The target is an HTH luxR-type domain-containing protein from Alphaproteobacteria.

Target sequence: MKAHPSLPAASSTPALEALTDRQRECLQLAATGLTSSGIGERLGLSPRTVDEHLMTACSVLGVRTRIQAVACLAVAARRADEPRSFLP

Starting antibody Fv, with each chain numbered sequentially: VH: QVQLVQSGAEVKKPGASVKVSCKASGYILKDDDFNWVRQAPRQGLEWMGMINSRDDVERYAQKFKDRVTMTRDTSTSTVYMELSSLRSEDTAVYYCARNDNGGTPRQYKVYWGQGTLVTVSS VL: DIVMTQTPLSLSVTPGQPASISCRSSESLQLGFFSAYLYWYLHKPGQPPQLLIYLGSRRYSGVPDRFSGSGSGTDFTLKISRVEAEDVGVYYCMQRLELPYTFGGGTKVEIK

A model of the two together, with the target as the first chain:
Amino acid sequence: MKAHPSLPAASSTPALEALTDRQRECLQLAATGLTSSGIGERLGLSPRTVDEHLMTACSVLGVRTRIQAVACLAVAARRADEPRSFLP
Amino acid sequence: QVQLVQSGAEVKKPGASVKVSCKASGYILKDDDFNWVRQAPRQGLEWMGMINSRDDVERYAQKFKDRVTMTRDTSTSTVYMELSSLRSEDTAVYYCARNDNGGTPRQYKVYWGQGTLVTVSS
Amino acid sequence: DIVMTQTPLSLSVTPGQPASISCRSSESLQLGFFSAYLYWYLHKPGQPPQLLIYLGSRRYSGVPDRFSGSGSGTDFTLKISRVEAEDVGVYYCMQRLELPYTFGGGTKVEIK
């Protein structure tokens, strides 16, 4: 029985591909525990602009919180990084 | 089709200022970073600073912080780098580079201007 | 500031042979499981820098597949599987993890 192919779910893959580069960068930095101010210092943005990117990223991914959005991105990254988790 | 066209070569005396322009044809409205990078003769690439097109946040390398100003004019889709109190070691080719942060990962794009030679000599 | 150290300073390569360039950063360029904020450029005289590899290992649009980037943390490698005459120039690694962005010192690649 081939119970579960390792391909990403269609709904999560298209949503992840809809993130802009900036939204993805903001999420990746948020995953390290940086505040919007810390993210802005790293990217050359105001904290308000960072918050807007993160809010839009949540909307694009269909989640309510940036922790949930980070989780979506982290799961996809783990699947791409190792034989037991990778992207197609 | 996006092109970055920089202003022409300049010859300056020590103590003067130079203002290099970088015009982005086609598109500048989004969350783009404009970076300025220079290369002095027989030297490596050196990042000078950046300006973000969305909220006009500027960041400068500490080496240039007291002498450089980066600005933009959205009505003409042009960014500027002004370097003051020029010294002979500021002789270099100055490049602008645009990172398109609004694209998806499959469409990652960076665009470079053709470079502007600034020569500082007595 | 993150210091980027490249080796070697120069390479002289027989056409068709491989080349390998190393880049080491003073701090990790990698955020957990995500791609490293490490970029490889080729700079030819009279031309602007050309991006070859972004995020450690992804080839930029139009870059031939003989170019590959690898590495993680603080240690990164650019490989050219078969060097061609058009590959001559100075190669730079660059980090974009934190400001100020910094470049390595460069590696000059020549055909012998």

All structures and binding effects here come from computed models of the complex, not from measurements.

## Design 1: heavy 33, light 34

The substitutions are D to K at heavy position 33 and F to W at light position 34. The aspartate forms a salt bridge with target R22, and the phenylalanine rests against target helix residues Q28, A31, L73, A74 and A77.

The predicted effect is strongly negative, and no reliable binding arrangement emerges. Lysine could repel the arginine and tryptophan could crowd the helices, but we cannot separate the two.

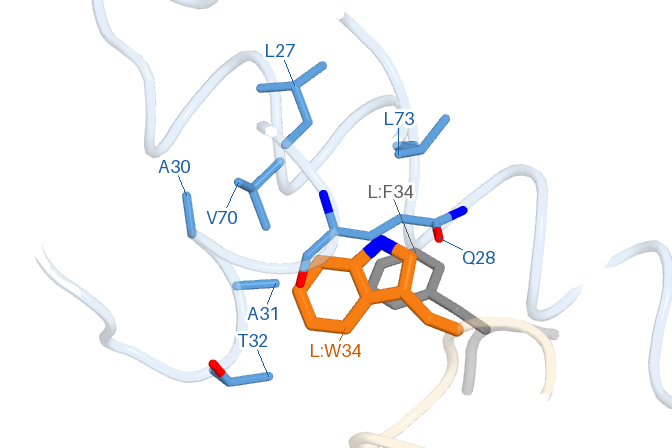
Light F34 (gray) to W (orange), overlaid on the template pose, with target L27, Q28, A30, A31, T32, V70 and L73 in blue. Each close-up shows one of several predicted models, with close polar atoms joined by dashes; the text follows the consensus of the predictions, so the two can differ.

## Design 2: polar contacts and a ring

The heavy chain takes D to Y at position 31, D to L at 55 and N to D at 101. Heavy D31 hydrogen-bonds to target H53, heavy D55 to target S46 and T49, and heavy N101 pairs backbones with target D21 and R22. F to E at light position 33 replaces a ring lying against target R78.

Predicted affinity is far lower, and the pose is uncertain. Leucine cannot supply aspartate's side-chain hydrogen bonds, and heavy D101 may be repelled by target D21 and E25, though any of the four could contribute.

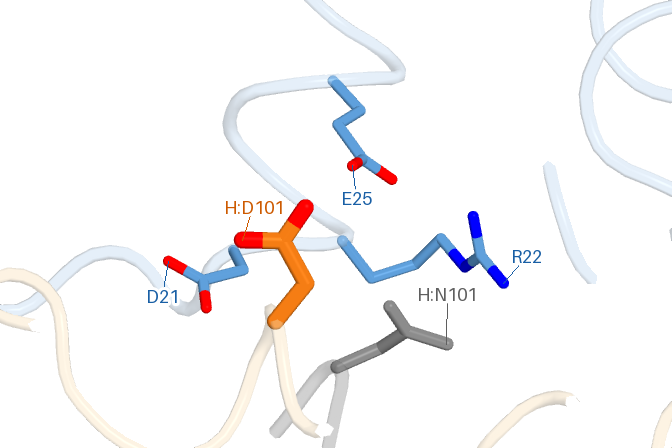
N to D at heavy 101, overlaid on the template pose near target D21, R22 and E25.

## Design 3: four loops

M to N at heavy position 50 and T to K at heavy 104 replace residues that only graze the target. With them come L to H at light 31, which contacts target Q28, L29 and T32, and E to Q at light 98, which pairs with target R42.

The combination is predicted to be harmful. Light H31 just reaches target Q28, light Q98 disengages, and the pose shifts, costing heavy G103 its backbone bond to target D21. Giving up both nonpolar packing and a salt bridge is a plausible cause.

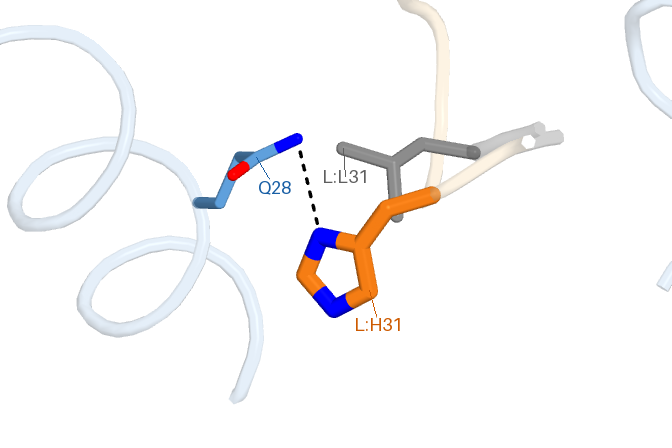
L to H at light 31 beside target Q28, with the template overlaid on the new pose.

## Design 4: heavy 108

Y to R at heavy position 108 replaces a tyrosine in marginal contact with target D21.

Predicted affinity is essentially unchanged, and the substitution is not kept. Arginine forms a salt bridge with that aspartate, but heavy P105 comes off target R24, so gain and loss may cancel.

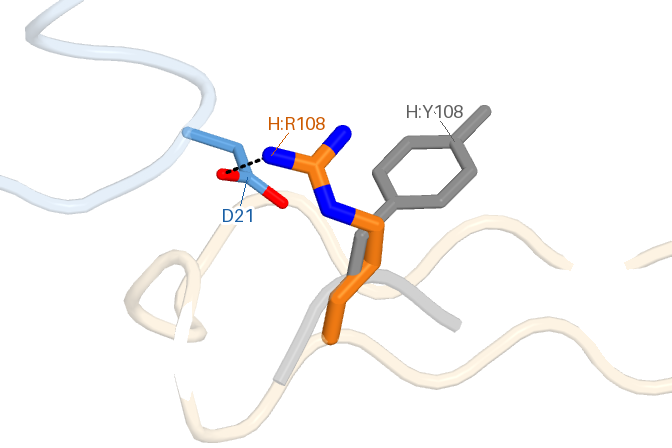
Y to R at heavy 108, beside target D21.

## Design 5: heavy 102

Next is G to D at heavy position 102, where glycine brushes target T20.

This is predicted to be harmless, and the template stays as it is. Aspartate makes the same faint contact, suggesting room for a side chain but little for it to grip.

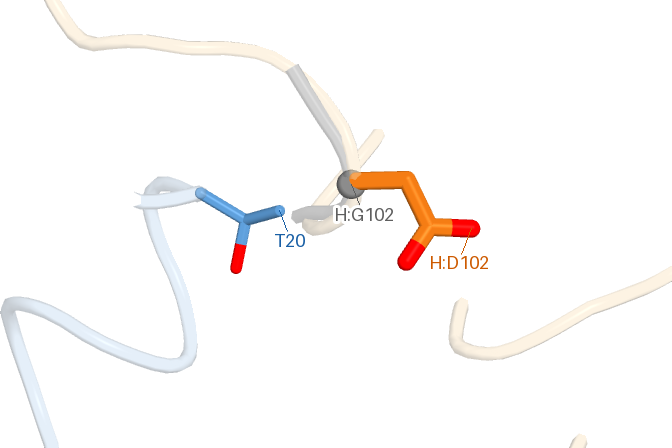
G to D at heavy 102, near target T20.

## Design 6: heavy 110

V to H at heavy position 110 alters a CDR-H3 residue with no consistent target contact.

The predicted effect is positive, and this design becomes the template. Histidine does not engage the target either, so the contacts leave the gain unexplained.

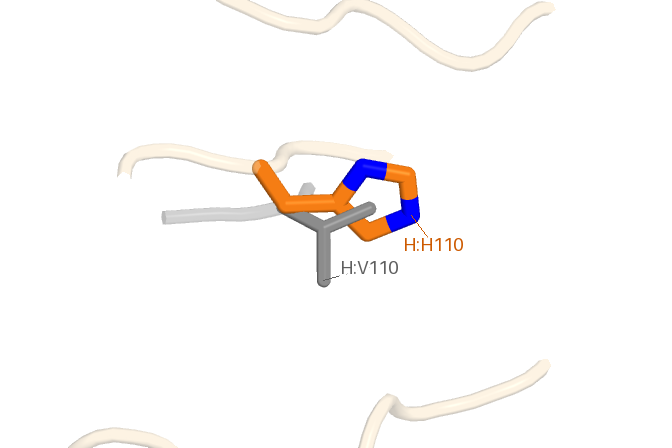
V to H at heavy 110, with no target residue close enough to show.

## Design 7: two heavy loops and light 34

The heavy substitutions are N to D at position 52, T to S at 104 and R to N at 106. Heavy N52 touches target L45, heavy T104 skims target E17, L19 and D21, and heavy R106 forms a salt bridge with target E17. F to I at light position 34 removes the ring from the patch around target A31 and L73.

Predicted affinity is much lower, with no dependable pose. The missing salt bridge could matter, as could isoleucine's shorter reach, but neither is tested alone.

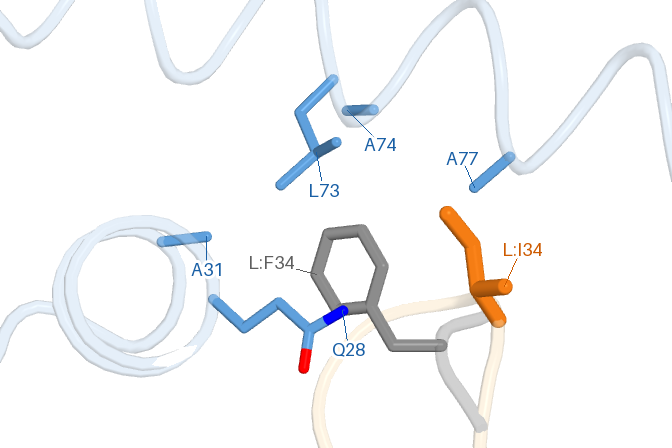
F to I at light 34, overlaid on the template pose against target Q28, A31, L73, A74 and A77.

## Design 8: heavy 54

R to Y at heavy position 54 replaces the salt-bridge partner of target E52.

The predicted effect is negative. Tyrosine lies against target T49 and hydrogen-bonds to target E52, which apparently does not repay the lost charge pairing.

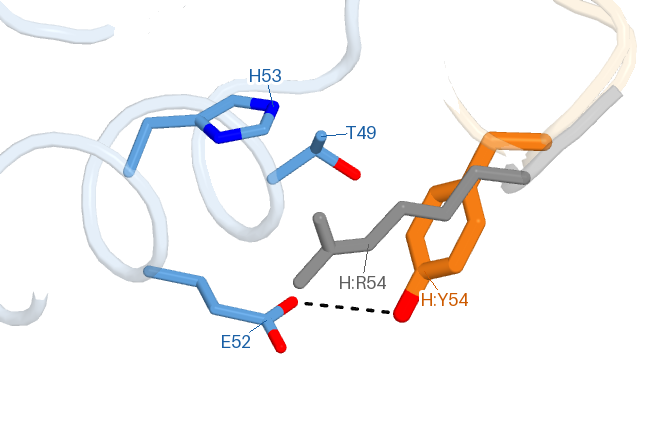
R to Y at heavy 54, with target T49, E52 and H53.

## Design 9: heavy 104, light 33

T to H at heavy position 104 is paired with F to K at light position 33. The threonine lightly touches target E17, L19 and D21, while the phenylalanine leans on target R78.

Predicted affinity is lower. Histidine reaches target A18, but lysine finds no lasting partner and heavy P105 leaves target R24. A positive charge probably suits the neighborhood of target R78 less well than a ring does.

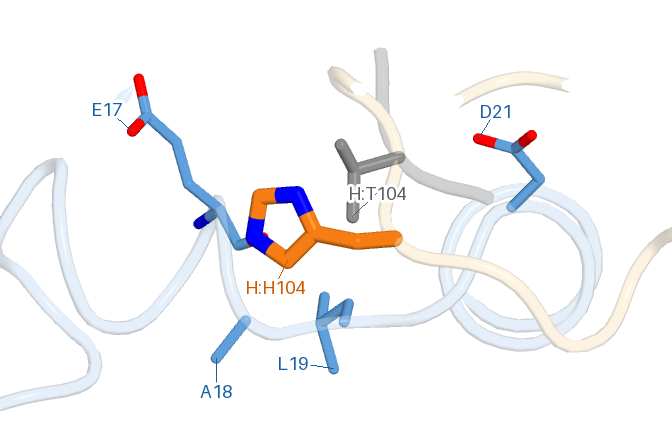
T to H at heavy 104, near target E17, A18, L19 and D21.

## Design 10: two sites on each chain

R to Y at heavy position 54 again removes the salt bridge to target E52. It comes with N to Q at heavy 99, S to D at light 35 and G to A at light 56, all at sites without persistent target contact.

Together they are predicted to be helpful, and all four enter the template. The tyrosine behaves as before, while heavy Q99 and light A56 stay off the target. Light D35 now touches and hydrogen-bonds to target Q28. Heavy D31 gains a salt bridge to target R22 and packing against target H53, although heavy V57 leaves target S46.

Since the tyrosine alone is unfavorable, its companions probably supply the gain. Light D35, whose carboxylate suits a glutamine amide, is the most direct candidate but is never isolated.

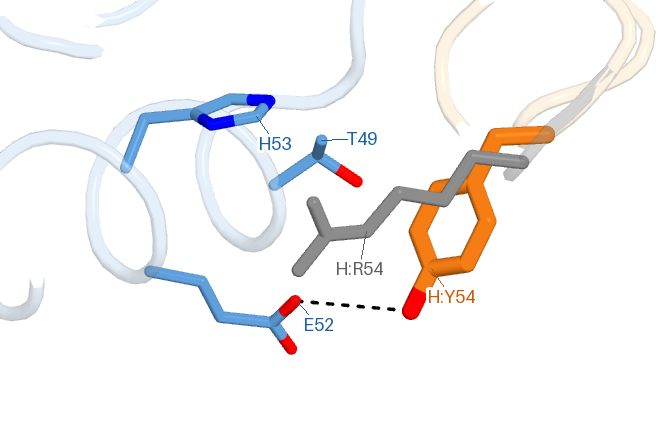
R to Y at heavy 54 in this design, beside target T49, E52 and H53.

## Design 11: heavy 52 and 101, light 34 and 99

We have N to W at heavy position 52, N to A at heavy 101, F to Q at light 34 and L to D at light 99. Heavy N101 contacts target R22 and bonds to its backbone, and light F34 covers the helical patch. Heavy N52 only grazes target R22, G44 and L45, as light L99 does target R42.

The set is predicted to be very harmful, and the binder cannot be placed reliably. Polar glutamine seems a poor match for a largely nonpolar patch. Every replacement of light F34 so far accompanies a large loss, though always alongside other substitutions.

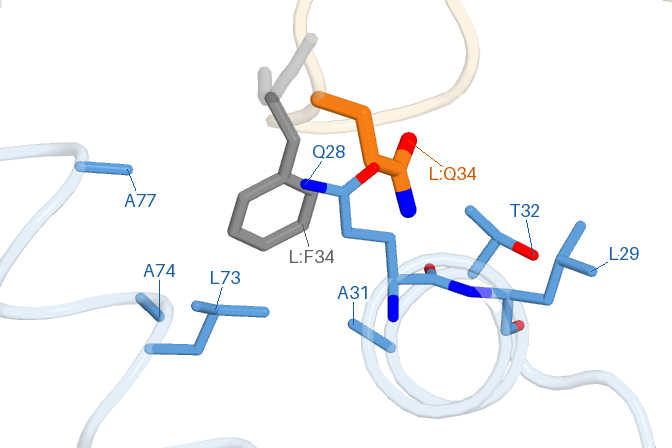
F to Q at light 34, overlaid on the template pose with target Q28, L29, A31, T32, L73, A74 and A77.

## Design 12: heavy 103

G to Y at heavy position 103 adds a ring where glycine bonds backbone to backbone with target D21.

The predicted effect is sharply negative. That bond survives, but heavy T104 and Y108 lose their contacts with target D21, and light L97 loses its backbone bond to target R42. Glycine's small size or conformational freedom probably lets the surrounding loops seat closely.

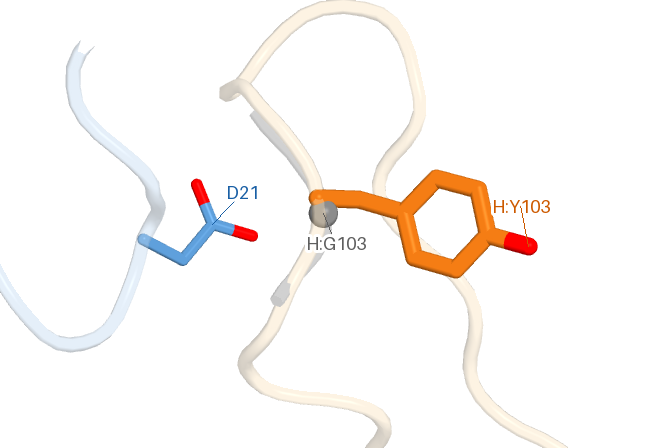
G to Y at heavy 103, next to target D21.

## Design 13: heavy 102 revisited

G to S at heavy position 102 returns to the glycine that skims target T20.

The predicted effect is neutral, and the template keeps glycine. Serine makes only the same glancing contact, so this site appears to accept small polar side chains.

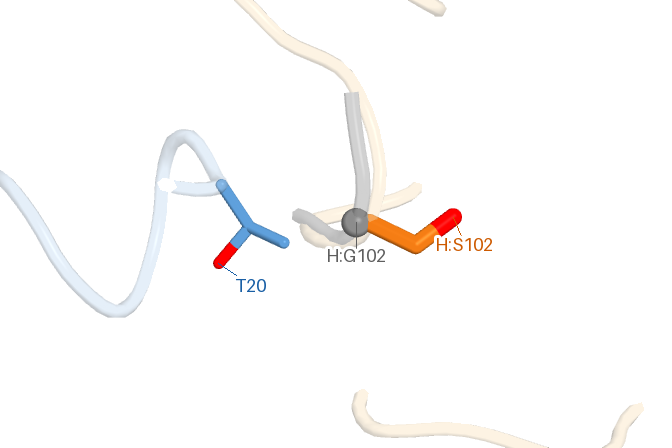
G to S at heavy 102, near target T20.

## Design 14: heavy 102, light 97

G to D at heavy position 102, beside target T20, now accompanies L to W at light position 97, whose backbone bonds to target R42.

Predicted affinity is higher, and both substitutions are carried forward. Tryptophan keeps the backbone bond and adds packing against target L29. Light L31 trades target Q28 and L29 for A31, and light F33 gains contact with target R78 and D81. The aspartate still hardly engages and is neutral alone on an earlier template, so the large ring covering a leucine is the likelier source of the gain.

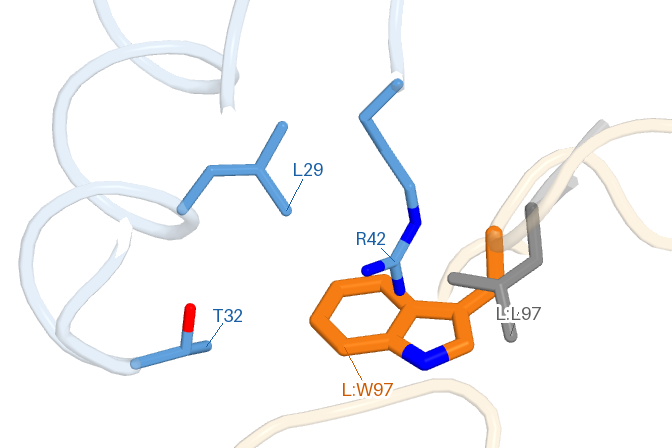
L to W at light 97, with target L29, T32 and R42.

## Design 15: light 33 and 37

The light chain takes F to W at position 33 and Y to I at 37. The phenylalanine sits against target A77, R78 and D81, while the tyrosine contacts target E25 and hydrogen-bonds to target Q28.

Predicted affinity is far lower, leaving no trustworthy pose to inspect. Isoleucine lacks tyrosine's reach and hydroxyl, and tryptophan may be too bulky. Either could be responsible.

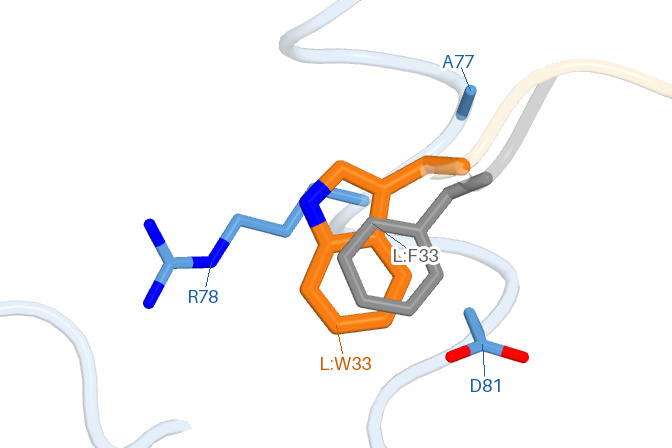
F to W at light 33, with target A77, R78 and D81.

## What the target favors

Design 14 is the best overall, with a confidently modelled interface and much higher predicted affinity than the start. It carries heavy Y54, Q99, D102 and H110, and light D35, A56 and W97.

Final sequence: VH: QVQLVQSGAEVKKPGASVKVSCKASGYILKDDDFNWVRQAPRQGLEWMGMINSYDDVERYAQKFKDRVTMTRDTSTSTVYMELSSLRSEDTAVYYCARQDNDGTPRQYKHYWGQGTLVTVSS VL: DIVMTQTPLSLSVTPGQPASISCRSSESLQLGFFDAYLYWYLHKPGQPPQLLIYLASRRYSGVPDRFSGSGSGTDFTLKISRVEAEDVGVYYCMQRWELPYTFGGGTKVEIK

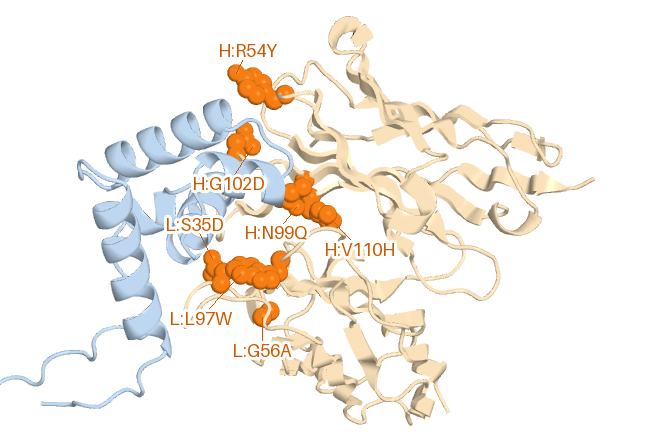
The final complex, with the target pale blue, the binder pale orange and side chains that differ from the start as orange spheres.

On the light chain, the predictions favor aromatic rings against the target helices: light F34 on the patch around target A31 and L73, light F33 along target R78, and light W97 over target L29. Beside them, light D35 and Y37 hydrogen-bond to target Q28.

Elsewhere they favor complementary polar groups. Heavy D31 and D33 pair with target R22, and light D35 with target R24. Heavy R59, heavy R106 and light R96 meet target E41, E17 and E25, respectively. Heavy D55 hydrogen-bonds to target S46 and T49, while the backbone of heavy N101, G103 and T104 holds target D21 and R22.

Heavy 102 tolerates small polar residues, but the clearest predicted warning is against bulk at heavy 103. With less certainty, because the substitutions come in groups, the models also discourage replacing light F34 or Y37, putting a charge at light 33, or reversing the charge at heavy 33.